Student: The target is a LexA repressor DNA-binding domain-containing protein: MKPLTIRQAQVLTFMQQEVIENGYPPTVREIGEAIGVSSPSTVHSHLMHLEEKGYIQRDPSKPRAIKILIGGFKYDK

The starting nanobody, numbered sequentially along its chain, is: QLQLVESGGGLVQAGGSMRLSCAASRNVYFYVVGWHRQAPGKQRELVAKIWIQFIDYADSVKGRFTISRDNTKNTVYLQMNSLKVEDTAVYYCAARKLFKKPYYWGQGTQVTVSS

The two are predicted to dock like this:
Amino acid sequence: MKPLTIRQAQVLTFMQQEVIENGYPPTVREIGEAIGVSSPSTVHSHLMHLEEKGYIQRDPSKPRAIKILIGGFKYDK
Amino acid sequence: QLQLVESGGGLVQAGGSMRLSCAASRNVYFYVVGWHRQAPGKQRELVAKIWIQFIDYADSVKGRFTISRDNTKNTVYLQMNSLKVEDTAVYYCAARKLFKKPYYWGQGTQVTVSS
Repeated sequence: MKPLTIRQAQVLTFMQQEVIENGYPPTVREIGEAIGVSSPSTVHSHLMHLEEKGYIQRDPSKPRAIKILIGGFKYDK
Repeated sequence: QLQLVESGGGLVQAGGSMRLSCAASRNVYFYVVGWHRQAPGKQRELVAKIWIQFIDYADSVKGRFTISRDNTKNTVYLQMNSLKVEDTAVYYCAARKLFKKPYYWGQGTQVTVSS
């Protein structure tokens, strides 16, 4: 798997926690609040990189349509 | 609830090696998982921790101990090399969620290093 920055790892971890606790992923705003980033464009950049690296898949038509890919666990190389 | 079970402790001579295992009841890739130790009469101290790809060690064990994780077995390891009498302690596996404070603790495993 491609390496993550600390910020990308924080975003990914928060999303996983929220899916487990609530049954659905957090919005961009909720992510920004959790990691202390006020700019939505910064959060979108983190999500874009996570998607490019294969850790998540997004449906751009919906704010809660983020899927954490099991492949992120399978690629420990 | 997350359950953690340590194993692999015992008696070893100074200069020797030992590997501890922490078997978790579920995947802990997203948890901050750490090994802590407590020697008699001393405070519990963090030895090593792992979260995703990020690893950190206490200065006293750097270069001698290695933490690793096998996600297919839900297990975190502590490889301890060049053991010293000062490494004698009960070793605990602990895990927490990154943005939460409560730790889940194992029962501990005794490591005794004899001279």

Tutor: All structures and outcomes here come from computation, and none from experiment.

Student: If I introduce Phe30Ser into the nanobody, does binding go down?

Tutor: Yes, it is predicted to drop sharply. In the parent, meaning the best design so far, Phe30 of CDR1 rests against the target's helical Leu12, Thr13 and Gln16. With serine, the binder has no reliable placement, probably because a small polar group cannot cover that surface.

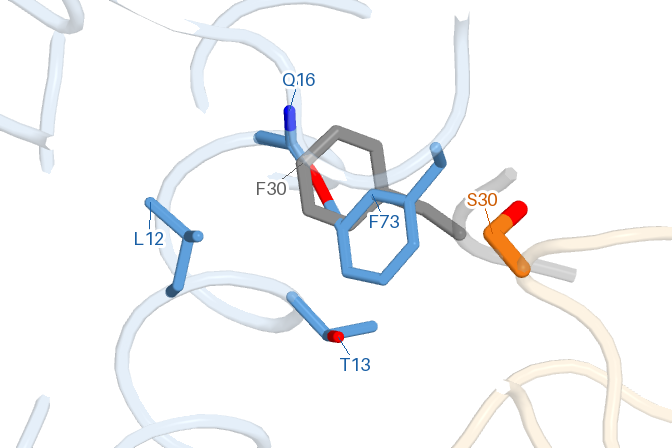
Phe30Ser, with the old side chain in gray, the new one in orange, and target Leu12, Thr13, Gln16 and Phe73 in blue. Throughout, dashed lines are the polar contacts of just the one model drawn; the discussion ignores those that don't recur across predictions.

Student: Choose one label for Phe30Met/Phe54Tyr: beneficial, detrimental, or neutral.

Tutor: Strongly detrimental in the prediction. Methionine replaces the ring at 30 with a flexible chain, while tyrosine adds a hydroxyl to the CDR2 ring that meets target Ile6 and Ala9. The resulting complex is uncertain, and either mutation could be responsible.

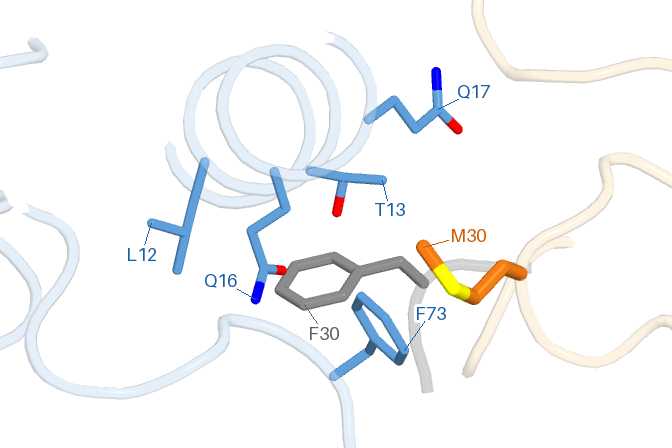
Phe30Met beside target Leu12, Thr13, Gln16, Gln17 and Phe73.

Student: After Phe54Trp, how well does this binder bind?

Tutor: Less well than before, according to the prediction. Tryptophan is still aromatic, but its larger rings may fit poorly where Phe54 meets target Ile6 and Ala9. That remains an inference, since this design has no dependable bound structure.

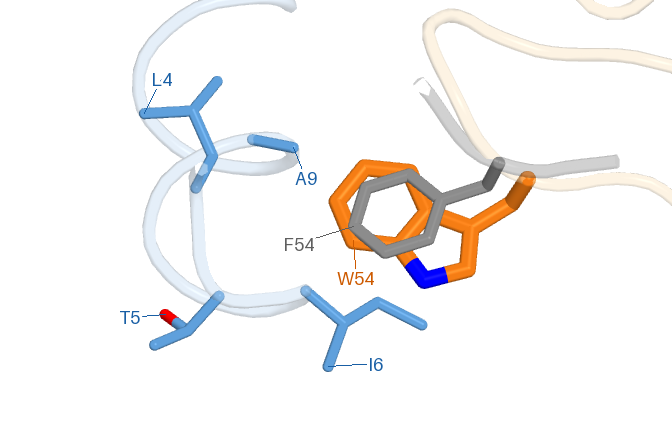
Phe54Trp with target Leu4, Thr5, Ile6 and Ala9.

Student: Is Phe54Gln expected to be affinity-enhancing or affinity-reducing?

Tutor: Expected to be greatly reducing. The side chains of target Ile6 and Ala9 are hydrocarbon, which suits a phenyl ring but offers an amide no hydrogen bonds. The new contacts are unresolved, though these two single mutations suggest that both shape and nonpolar character matter at 54.

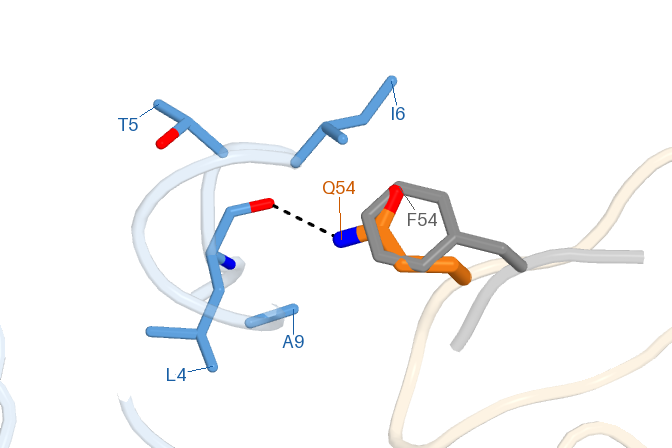
Phe54Gln near target Leu4, Thr5, Ile6 and Ala9.

Student: So if I introduce Phe30Asp, does binding go down?

Tutor: Yes, predicted binding falls steeply. The ring covering target Leu12, Thr13 and Gln16 is gone, and no convincing arrangement emerges. Burying a carboxylate would be costly, but uncharged serine also fares badly, so losing the ring may be explanation enough.

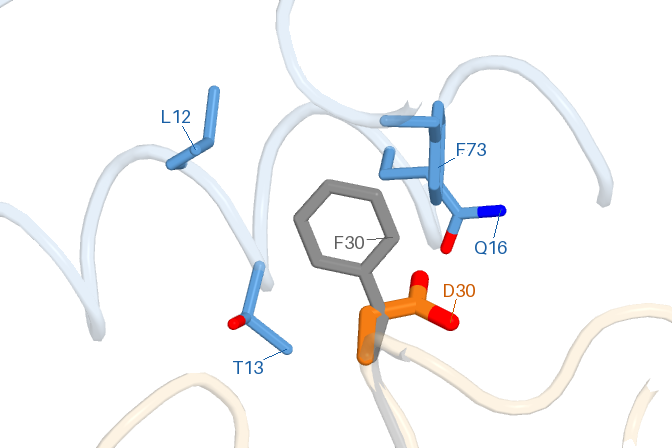
Phe30Asp laid onto the parent's pose, with target Leu12, Thr13, Gln16 and Phe73.

Student: Is Tyr29Met/Phe30Arg beneficial, detrimental, or neutral?

Tutor: Predicted to be highly detrimental. In the parent's CDR1, Tyr29 only grazes target Tyr55, whereas Phe30 sits against the helix. Arginine would bring a charge close to the target's nonpolar Leu12, a plausible mismatch. However, both rings go at once and the docking becomes unclear, so their effects cannot be separated.

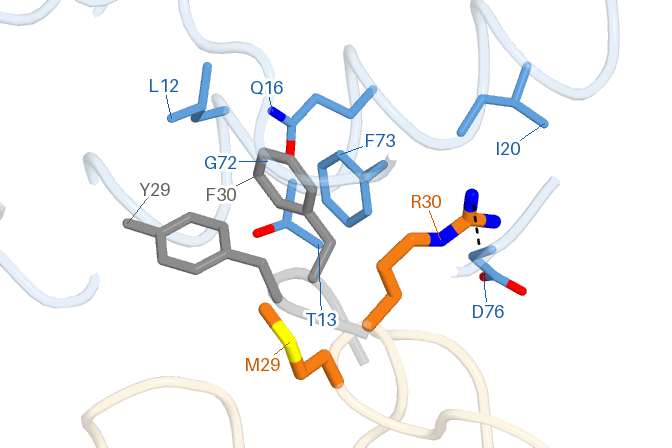
Tyr29Met/Phe30Arg with target residues including Leu12, Thr13, Gln16 and Phe73.

Student: After Tyr29Arg alone, how well does it bind?

Tutor: It is expected to bind much less well. Tyrosine's faint contact with target Tyr55 hardly explains so large a loss, and the mutant cannot be positioned with confidence. Perhaps a long, positively charged side chain is poorly tolerated in this part of the loop.

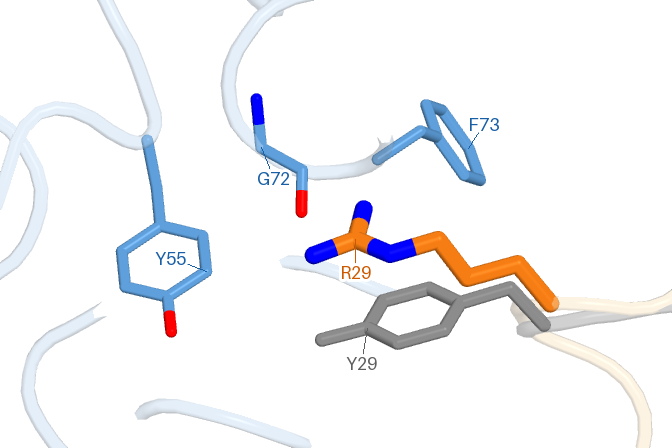
Tyr29Arg laid onto the parent's pose, near target Tyr55, Gly72 and Phe73.

Student: Is Phe99Asn expected to enhance or reduce affinity?

Tutor: Expected to reduce it. Phe99 in CDR3 lies against target Gln10 and Phe14, while asparagine keeps no consistent contact. The short amide probably lacks the reach and the nonpolar surface to engage the target's aromatic ring.

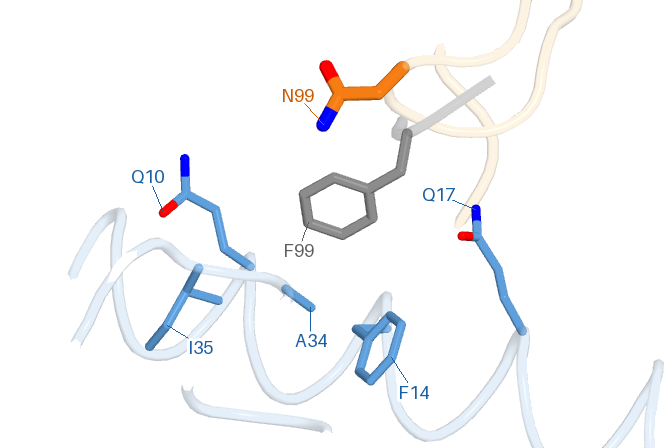
Phe99Asn with target Gln10, Phe14, Gln17, Ala34 and Ile35.

Student: If I introduce Phe99Gln, does binding go down?

Tutor: Yes, it drops in the prediction. Glutamine is one carbon longer than asparagine, but no trustworthy interface replaces the parent's contacts with target Gln10 and Phe14. Extra reach in a polar side chain seems to be no substitute for the ring.

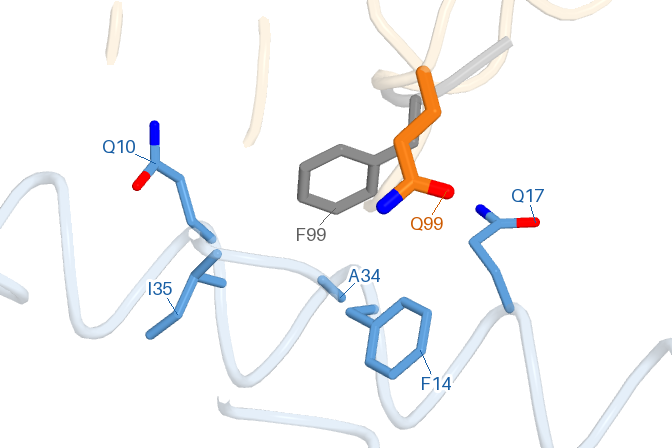
Phe99Gln beside target Gln10, Phe14, Gln17, Ala34 and Ile35.

Student: Which label fits Trp51Phe: beneficial, detrimental, or neutral?

Tutor: Detrimental, as computed. Trp51 in CDR2 covers target Ala9, Gln10 and Thr13 and forms a hydrogen bond to Thr13. Phenylalanine retains contact with Ala9 and Thr13 and picks up Ile6, but loses Gln10 and the hydrogen bond. Tryptophan probably suits this partly polar patch because it combines a broad face with an NH donor.

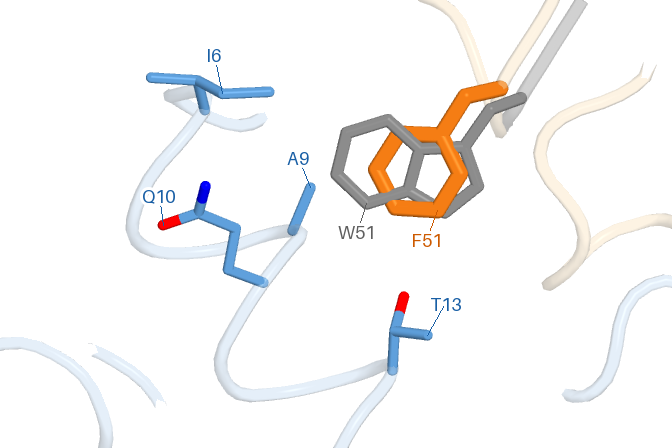
Trp51Phe with target Ile6, Ala9, Gln10 and Thr13.

Student: After Tyr29Val/Ile52Leu, how well does the nanobody bind?

Tutor: Better than before in the prediction, so this design becomes the parent. Val29 gives up tyrosine's light touch on target Tyr55 and has no persistent partner. Leu52 in CDR2 meets target Ala9, just as isoleucine does. The new contact appears elsewhere, as binder Phe30 now also reaches target Ile70. The loops may settle in a way that seats that ring better, but neither mutation can be credited alone.

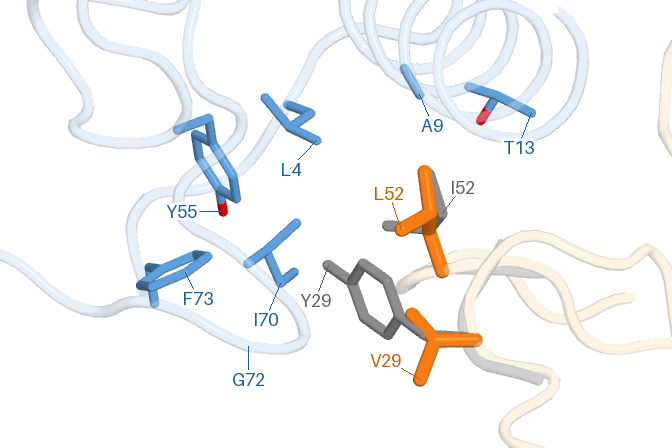
Tyr29Val/Ile52Leu with target residues including Ala9, Tyr55 and Ile70.

Student: On that parent, is Gln53Glu expected to be affinity-enhancing or affinity-reducing?

Tutor: Expected to be strongly reducing. Gln53 in CDR2 nestles against target Pro3 and Leu4 and hydrogen-bonds to the Leu4 backbone. Glutamate keeps Pro3 and a backbone hydrogen bond but loses the packing against Leu4. Elsewhere, the salt bridge from binder Lys100 to target Glu21 disappears. The two side chains have similar shapes, so the cost may come from partly burying a charge or giving up the amide's donor group.

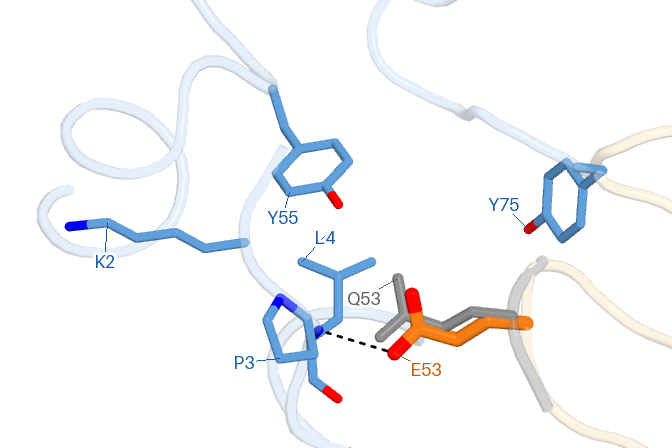
Gln53Glu among target Lys2, Pro3, Leu4, Tyr55 and Tyr75.

Student: So if I introduce Trp51Asn/Leu52Ile, does binding go down?

Tutor: Yes, a large drop is predicted. Asparagine removes the broad ring over target Ala9, Gln10 and Thr13, while position 52, beside Ala9, reverts to isoleucine. How the mutant sits is uncertain. Trp51Phe makes the loss of tryptophan a reasonable suspect, although the reversion may contribute.

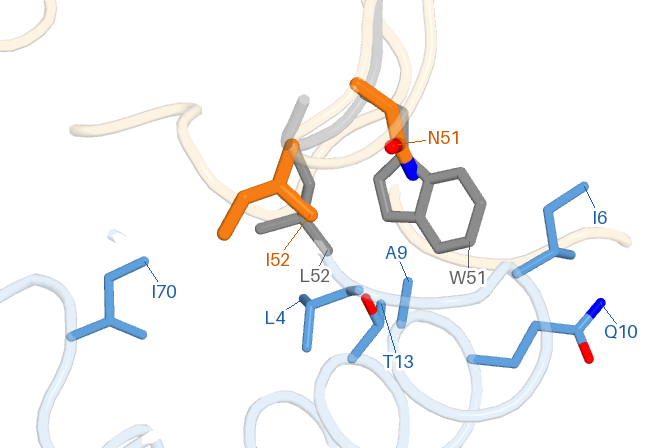
Trp51Asn/Leu52Ile laid onto the parent's pose, with target residues including Ala9, Gln10 and Thr13.

Student: Choose one label for Lys100Leu: beneficial, detrimental, or neutral.

Tutor: The predicted label is detrimental. Lys100 in CDR3 runs alongside target Gln17 and Glu21, forming a salt bridge with the latter. Leucine makes no lasting contact. This polar stretch of helix apparently prefers a long, positive side chain to a shorter hydrophobic one.

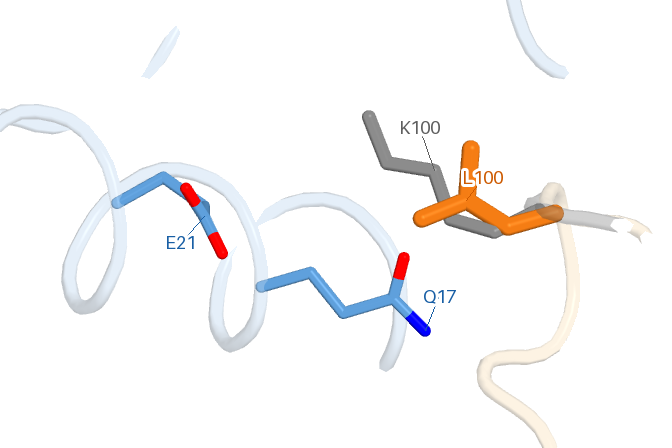
Lys100Leu beside target Gln17 and Glu21.

Student: After Leu52Ile/Gln53Glu, how well does it bind?

Tutor: Far less well than the parent, by prediction. These mutations alter the neighbors of target Ala9, Pro3 and Leu4, and leave no well-defined complex. Gln53Glu causes a large loss by itself and could account for this one. Restoring isoleucine does not rescue it.

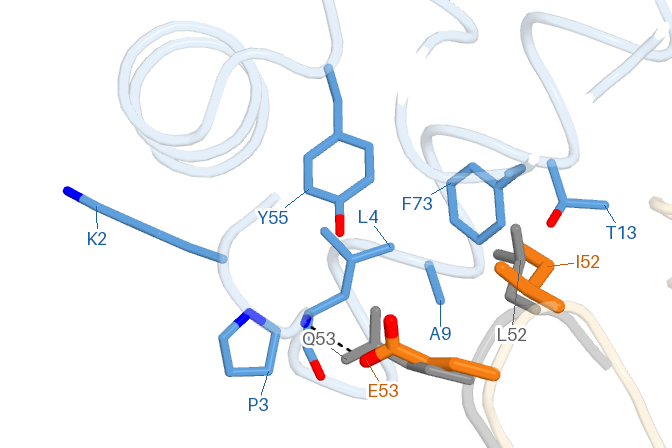
Leu52Ile/Gln53Glu with target residues including Pro3, Leu4 and Ala9.

Student: Is Arg26Phe expected to enhance or reduce affinity?

Tutor: Expected to reduce it. Arg26 in CDR1 just brushes target Ile20. A phenyl ring might seem a natural partner for isoleucine, yet it establishes no stable contact. So small a change at the interface leaves the loss largely unexplained.

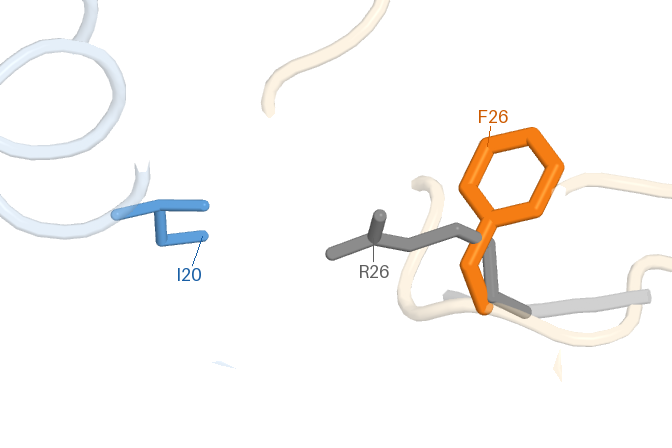
Arg26Phe near target Ile20.

Student: If I introduce Tyr31Asp, does binding go down?

Tutor: No, it is predicted to go up, and the mutation is kept. Neither tyrosine nor aspartate at this CDR1 position has a steady partner on the target, and binder Lys97 even loses its salt bridge to target Glu21. The contacts do not explain the gain, though an effect on loop shape is possible.

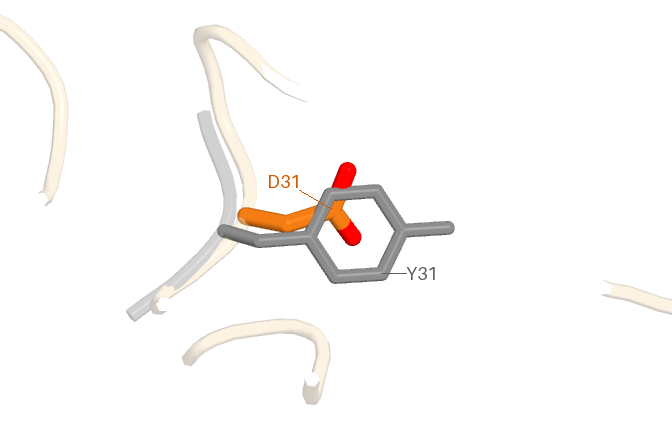
Tyr31Asp, with no target residue close enough to be drawn.

Student: Which design is best overall?

Tutor: The one carrying Tyr29Val/Tyr31Asp/Ile52Leu. Its predicted binding is far better than that of the starting nanobody, and its interface is modelled with moderate confidence. Its sequence is: QLQLVESGGGLVQAGGSMRLSCAASRNVVFDVVGWHRQAPGKQRELVAKIWLQFIDYADSVKGRFTISRDNTKNTVYLQMNSLKVEDTAVYYCAARKLFKKPYYWGQGTQVTVSS

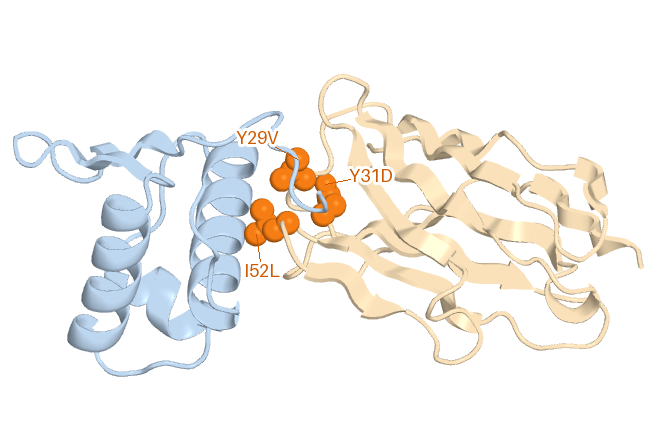
The final complex, with the target in pale blue, the binder in pale orange, and the Tyr29Val/Tyr31Asp/Ile52Leu side chains as orange spheres.

Student: What does this target want from a binder?

Tutor: The predictions favor aromatic and aliphatic side chains along the target helix, supplied by all three loops. In CDR1, Phe30 covers target Leu12, Thr13, Gln16 and Ile70. In CDR2, Trp51 spans target Ala9, Gln10 and Thr13, Leu52 meets Ala9, and Phe54 lies on Ile6 and Ala9. In CDR3, Leu98 contacts target Gln10 and Thr13, while Phe99 ends up among Gln10, Thr13, Phe14, Gln17, Ala34 and Ile35.

They also favor a few specific polar partners: tryptophan at 51 to hydrogen-bond with target Thr13, neutral glutamine at 53 for the Leu4 backbone, and positive lysine at 100 for Glu21. Binder Lys97 joins Lys100 against target Gln17.

They argue against small, polar or charged replacements for Phe30, amides at 54 or 99, a larger ring at 54, a smaller ring at 51, glutamate at 53 and leucine at 100. Positions with little direct contact matter too. Arginine at 29 and phenylalanine at 26 are disfavored, while aspartate at 31 is favored, as is valine at 29 together with leucine at 52.